The target is a plasmid pRiA4b ORF-3 family protein from Acinetobacter, possibly a single domain of it: LKSSDEVFQLKISLLGSDPEIWRTIQISSAATLSRLHKAIQSAFDWEDSHLHEFTTIKHEKINKRQKLKEVLRVGKKIIYTYDLSL

The starting design is a 94-residue minibinder: GYELDPEGRGTVPPEALDRSPRGLPGVRINALAGVDPTDRESVRAALRRELAAFRLMKNRERRRRKVAAAERLLAEVDRRDPADIYRELAAALQ

Computed backbone of the complex, before any changes:
């Protein structure tokens, strides 16, 4: 379909942490946000046992079925929240 | 919450994505991006960051194991070659 798969390099950092807690991942721009969720879980070695969501920086929910290339661009940050209960 | 910051967009060879290891095709994870393995302070900062991240793990036994490994490496970082400490940290991240 597309020649080479384009990838995003994403820095995933915990807001307000000191020291800054982060991982960098590379992931296909054609991946869905649901796939990104799994990648984030793996990057921090979490067990995917809690609710999650993605939002814009203005806290507008983003549909997890959307592809990264549809919602991300360099310089445009989004928010991932995990363990929404309590 | 976690902030996701797209730092770049590029093209990778298809074979690199097709051969992505560890059960997540098309994903690469780099916990040590930007770490200079020959710079003791760079390696120390990475150890402190990774220790903080390991403490967030939910699985008690895995958390205990990873925390202990990072704490041991921190205790040794001033008296061992930082490149060796870096390699052991990379191994602990699996």
């Amino acid at each position: 379909l597309k020649s080479s798969d384009e990838v995003f390099q994403l820095k995933i950092s915990l807001l307000g942490s000191d020291p800054e807690i982060w991982r960098t991942i590379q992931i296909s721009s054609a991946a869905t946000l649901s796939r990104l969720h799994k990648a984030i879980q793996s990057a921090f070695d979490w067990e995917d046992s809690h609710l999650h969501e993605f939002t814009t920086i203005k806290h507008e929910k983003i549909n997890k079925r959307q592809k990264l290339k549809e919602v991300l661009r360099v310089g445009k940050k989004i928010i991932y929240t995990y363990d929404l209960s309590l | 919450g976690y902030e996701l910051d797209p730092e770049g967009r590029g093209t990778v060879p298809p074979e690199a994505l097709d051969r992505s290891p560890r059960g997540l095709p098309g994903v690469r994870i780099n916990a040590l991006a930007g770490v200079d393995p020959t710079d003791r302070e760079s390696v120390r900062a990475a150890l402190r960051r990774e220790l903080a991240a390991f403490r967030l793990m939910k699985n008690r036994e895995r958390r205990r194991r990873k925390v202990a490994a990072a704490e041991r490496l921190l205790a040794e970082v001033d008296r061992r070659d930082p490149a060796d400490i870096y390699r052991e940290l990379a191994a602990a991240l699996q």

The binder's first strand lies between the target's strand segments around Lys11 and Ile78, and its second pairs with the target's Thr24 and Gln26. Binder loops and helices reach the target's Arg35, Arg23 and the loop around Asp45. All structures and binding outcomes here are computed, not measured. Each variant is built on and compared with the best design so far, the incumbent.

P25I replaces a binder loop proline whose backbone hydrogen-bonds to the target's Arg35. Predicted binding is weaker, and no reliable pose emerges. Proline's rigid ring may hold the loop in shape for that bond.

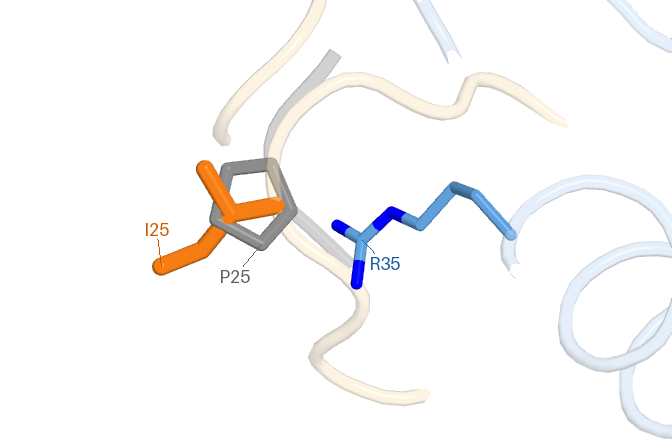
P25I beside the target's Arg35, with the old side chain gray, the new one orange and target residues blue. The close-ups each come from a single predicted structure, whose polar contacts are dashed; the discussion ignores those that don't recur across predictions.

L24K alters the neighboring leucine, which rests against the target's Arg35. The variant has weaker predicted binding and cannot be placed with confidence. The target's Arg35 and Lys38 plausibly repel an added positive charge.

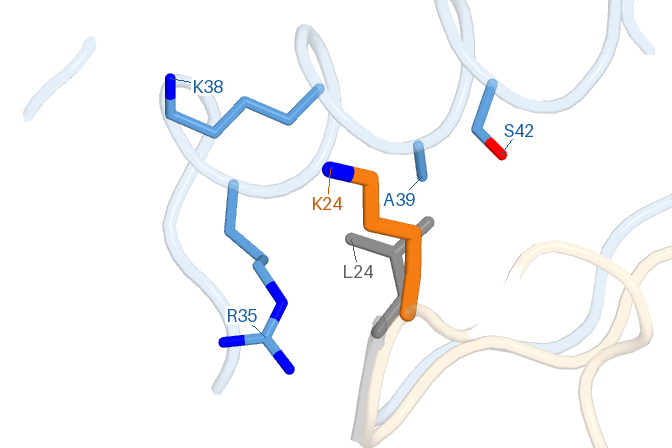
L24K with the target's Arg35, Lys38, Ala39 and Ser42.

R49V removes a second-helix arginine that lies against the target's Glu20 and Trp22, near the like-charged Arg23. Predicted binding is about the same. Valine only grazes the target from Pro19 to Trp22, so lost packing may offset relief from repulsion.

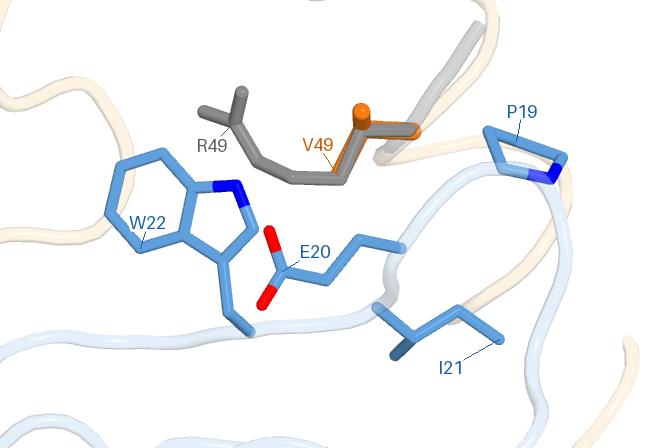
R49V with the target's Pro19, Glu20, Ile21 and Trp22.

L17I/R49Q/L56F changes that arginine and two helical leucines: Leu17 contacts the target's Val7, while Leu56 skims its Leu14, Ile21 and Trp46. Predicted binding weakens. With no trustworthy pose and three simultaneous changes, the cause remains open.

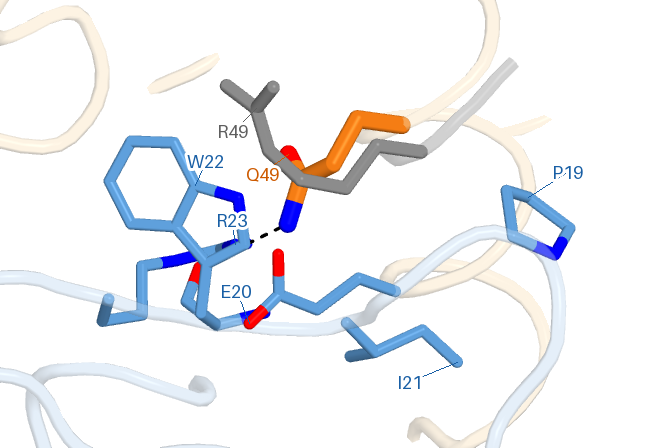
R49Q with the target's residues from Pro19 to Arg23.

K58N replaces a loop lysine that forms a salt bridge with the target's Asp83. Predicted binding is stronger, and this variant becomes the incumbent. Asparagine hydrogen-bonds to the target's Ser49 and the backbone of Glu47. A short polar group fitted to this loop may be worth more than a flexible lysine's charge pair.

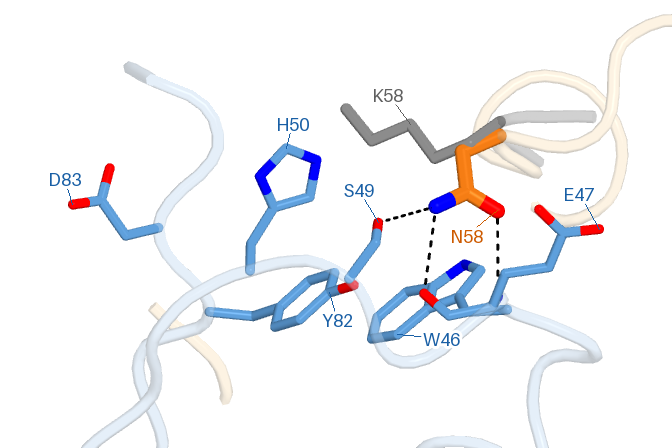
K58N with the target's Glu47, Ser49 and Asp83.

P6V/G8M/N58E revisits that asparagine and alters the first strand. There, Pro6 sits against the target's Leu10, Leu72, Arg73 and Lys76, and Gly8 pairs with the backbone of its Gln9. Predicted binding is much stronger, and all three changes are carried forward.

The pose shifts, with the strand sliding by two residues. Met8 takes over the proline's pocket, touching the target's Phe8, Leu10, Leu72, Arg73 and Val74 and making backbone bonds to Gly75 and Lys76. Val6 packs against the target's Ile12 and Ile78 and pairs with the Ile78 backbone. Glu58 hydrogen-bonds to the target's Tyr82 and the backbones of Asp45 and Glu47, despite Glu47's like charge. Valine suits a strand better than proline, and methionine offers hydrophobic bulk that glycine lacks. Both probably help, though no change is tested alone.

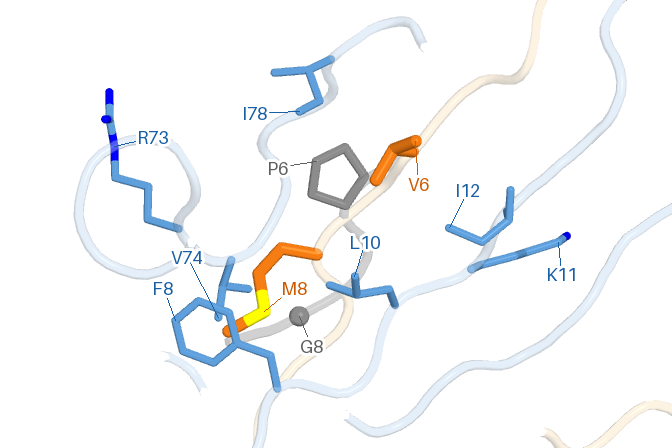
P6V and G8M, with the old binder laid onto the new pose, near the target's Phe8, Leu10, Ile12 and Ile78.

V12T/E50D alters a loop valine touching the target's Val7, Gln9 and Gln26, and a helical glutamate paired with its Arg23. Predicted binding holds steady. Threonine packs only against Gln9 but keeps the backbone bond to Val7, and aspartate keeps the salt bridge, which may be enough.

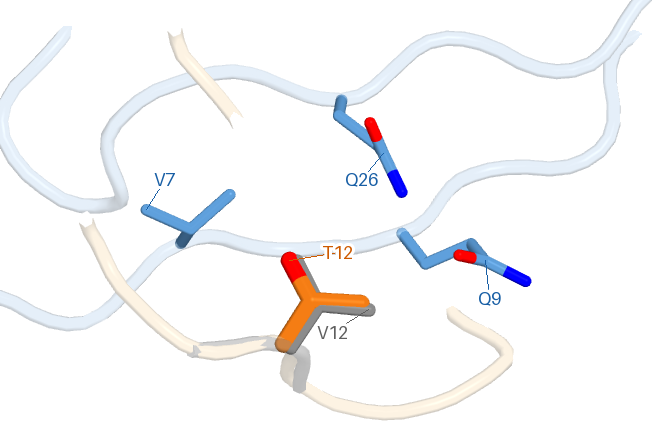
V12T with the target's Val7, Gln9 and Gln26.

D5E lengthens a first-strand aspartate that pairs with the backbone of the target's Ser13, touches Leu15 and forms a salt bridge with Lys77. There is no real change in predicted binding. Glutamate reproduces these contacts, so either acid seems to serve.

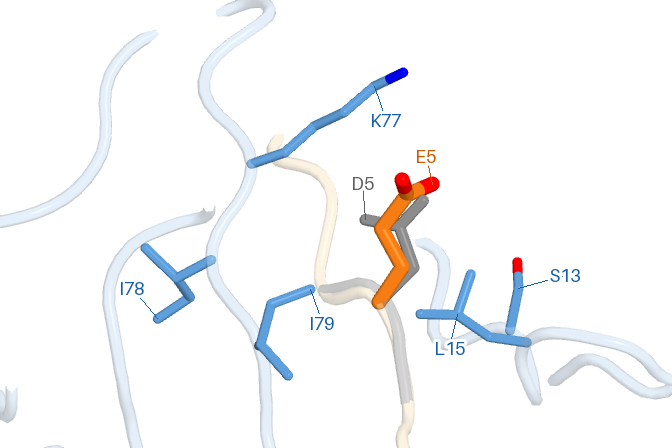
D5E with the target's Ser13, Leu15 and Lys77.

L24V/A31T changes two loop residues: Leu24 now lies against the target's Arg35, Lys38 and Ala39, and Ala31 against its Arg23. Predicted binding stays level. Both replacements keep their partners, suggesting that these spots accept modest changes in shape.

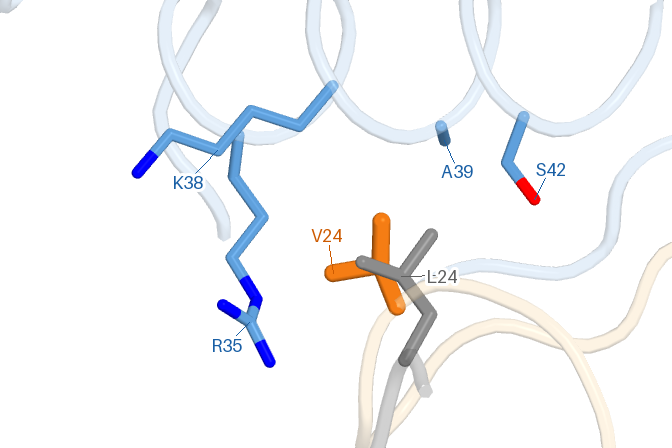
L24V with the target's Arg35, Lys38 and Ala39.

L4Y/E7I returns to the first strand. Leu4 nestles among the target's Ile12, Ser13, Leu14, Phe44, Trp46 and Tyr80, while Glu7 touches its Lys77 and pairs with the Lys11 backbone. This variant's predicted binding is weaker. Both new residues keep those contacts, although the binder's Tyr2 loses the target's Trp46. Tyrosine may crowd the pocket, or isoleucine may suit the lysine-rich surface less than an acid does.

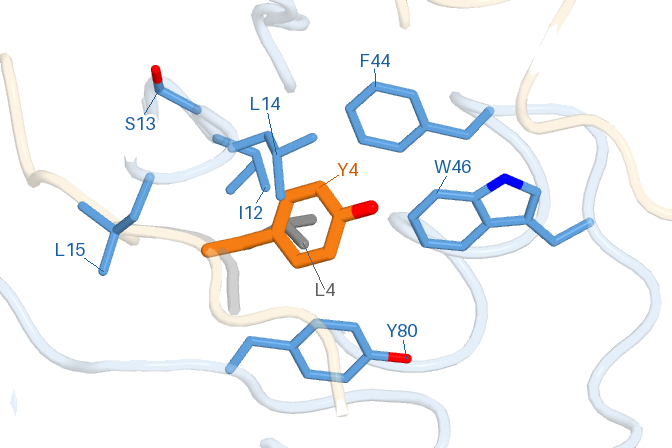
L4Y among the target's Ile12, Leu14, Phe44, Trp46 and Tyr80.

N30S/A33L changes a second-strand asparagine, backbone-paired with the target's Thr24, and a loop alanine touching its Trp22. Predicted binding strengthens, giving a new incumbent. Serine preserves the pairing, and leucine packs against Thr24 instead of Trp22. The larger side chain may cover the strand better, but the contacts do not show which change matters.

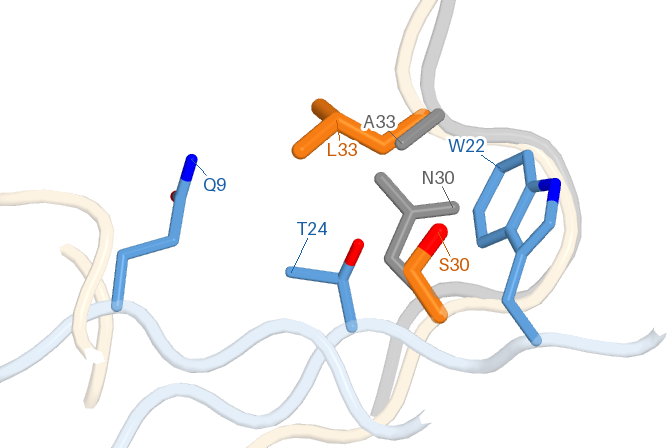
N30S and A33L with the target's Gln9, Trp22 and Thr24.

L4M/L33V/E50T alters the pocket-bound Leu4, the leucine on the target's Thr24 and the glutamate paired with its Arg23. Predicted binding is essentially unchanged. Methionine and valine retain their partners, while Thr50 makes no lasting contact. The salt bridge looks dispensable, and flexible methionine appears to fit the pocket.

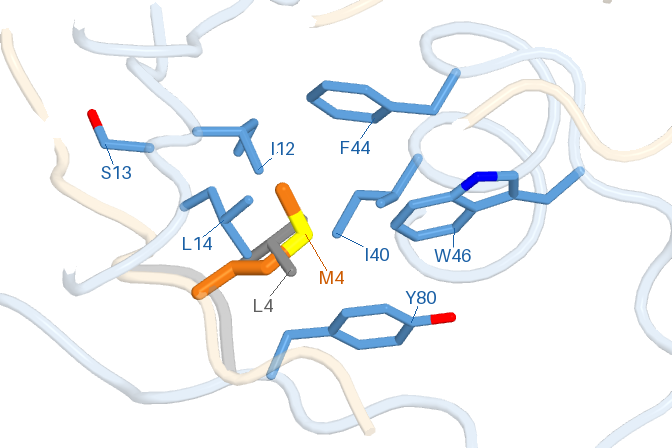
L4M among the target's Ile12, Leu14, Phe44, Trp46 and Tyr80.

Y2H/R9A affects both ends of the first strand. Tyr2 rests on the target's Leu14, Trp46 and Tyr82, and Arg9 lies against the like-charged Lys11. Predicted binding remains similar. Histidine gives up packing on Tyr82, and alanine loses both contact and repulsion with Lys11. Each keeps its backbone pairing, which may matter more here.

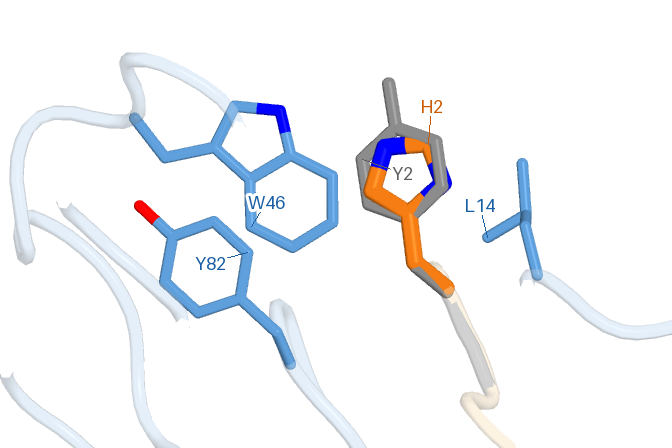
Y2H with the target's Leu14, Trp46 and Tyr82.

V6Q/R49K replaces the valine on the target's Ile12 and Ile78, and the arginine along its Glu20, Ile21 and Trp22. The result is weaker predicted binding. Gln6 loses the Ile78 backbone bond and moves to the target's Phe8, Leu10, Leu72 and Arg73, much where Pro6 once sat. Lys49 loses Glu20 and stays near Arg23. The likelier cause is a polar residue unsettling the strand's alignment, though it is not isolated.

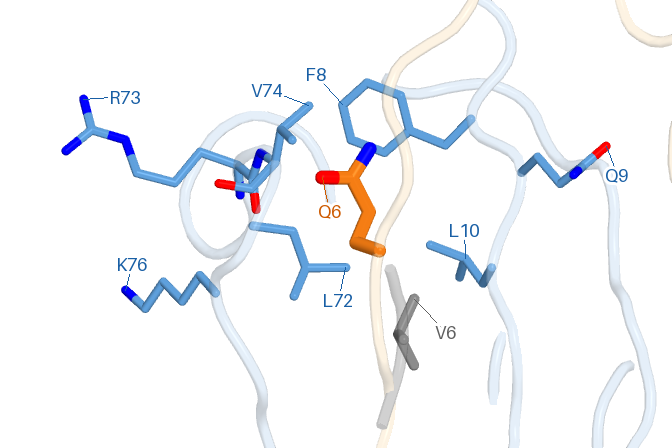
V6Q, with the old binder laid onto the new pose, near the target's Phe8, Leu10, Leu72 and Arg73.

V6E/L56E changes the same valine, along with a leucine whose backbone hydrogen-bonds to the target's Trp46. Predicted binding is again weaker. Glu56 keeps that bond, and Glu6 remains paired with the target's Ile78, reaching among Ile12, Ile40 and Tyr80. Burying a charge in this hydrophobic space is probably costly, but Glu56 may also contribute.

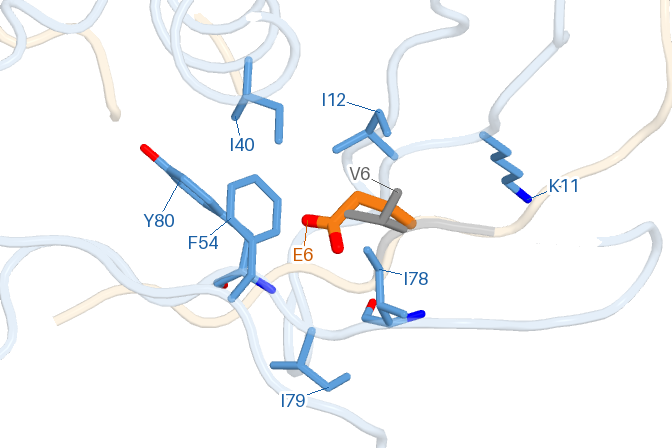
V6E among the target's Ile12, Ile40, Ile78 and Tyr80.

L24A/E58P/R62L replaces the leucine on the target's Arg35 helix, the glutamate bonded to its Asp45, Glu47 and Tyr82, and an arginine paired with Asp45. Predicted binding comes out about even. Ala24 and Leu62 lose steady contact, and Pro58 only packs against the target's Trp46 and Glu47. The binder's Lys66 picks up the Asp45 salt bridge, perhaps compensating. Tolerance of alanine also suggests that Lys24 was costly for its charge rather than for lost packing.

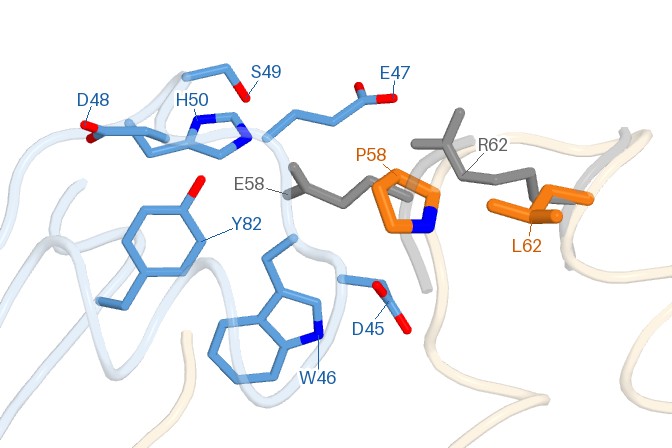
E58P and R62L with the target's Asp45, Trp46, Glu47 and Tyr82.

L33F/E50Q changes the binder's contacts with the target's Thr24 and Arg23, respectively. Predicted binding is comparable to the incumbent's. Phenylalanine spreads across the target's Gln9, Trp22 and Thr24, while glutamine trades the salt bridge for a hydrogen bond. Wider contact evidently need not bring a gain.

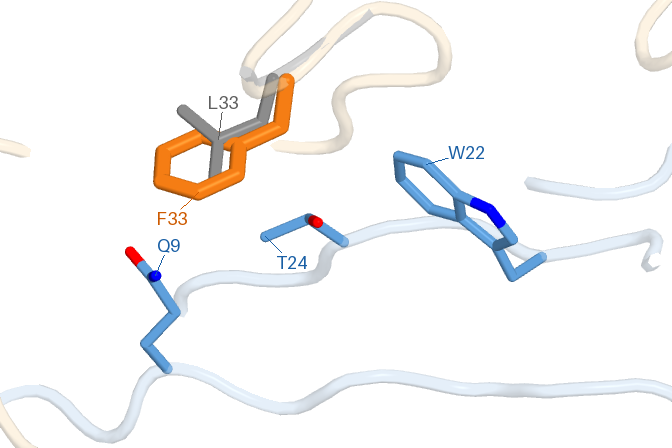
L33F with the target's Gln9, Trp22 and Thr24.

The best design overall carries P6V/G8M/N30S/A33L/K58E, with a confidently modelled interface and much stronger predicted binding than the start: GYELDVEMRGTVPPEALDRSPRGLPGVRISALLGVDPTDRESVRAALRRELAAFRLMENRERRRRKVAAAERLLAEVDRRDPADIYRELAAALQ

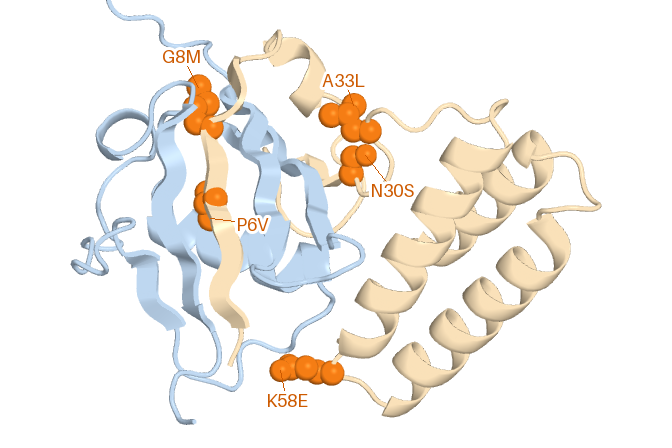
The final complex, with the target pale blue, the binder pale orange and side chains that differ from the start as orange spheres.

For this target, the predictions favor a first strand that pairs with the target backbone on both sides and points hydrophobic side chains inward. That means leucine or methionine at binder position 4, by the target's Phe44 and Trp46; valine at 6, by its Ile12 and Ile78; and methionine at 8, by its Phe8 and Leu10. Acids at binder positions 5 and 7 suit the target's Lys77.

The favored designs also keep the second strand paired with the target's Thr24 and Gln26, with Ser30 and a hydrophobic residue larger than alanine at 33. They retain Pro25 and an uncharged residue at 24. At binder position 58, asparagine is preferred to lysine, while glutamate and proline each fit in combination with other changes. The salt bridges from positions 50 and 62 appear optional.

The predictions argue against lysine at binder position 24 and isoleucine at 25. Less certainly, because these changes came in pairs, they disfavor polar or charged residues at 6 and tyrosine at 4 together with isoleucine at 7.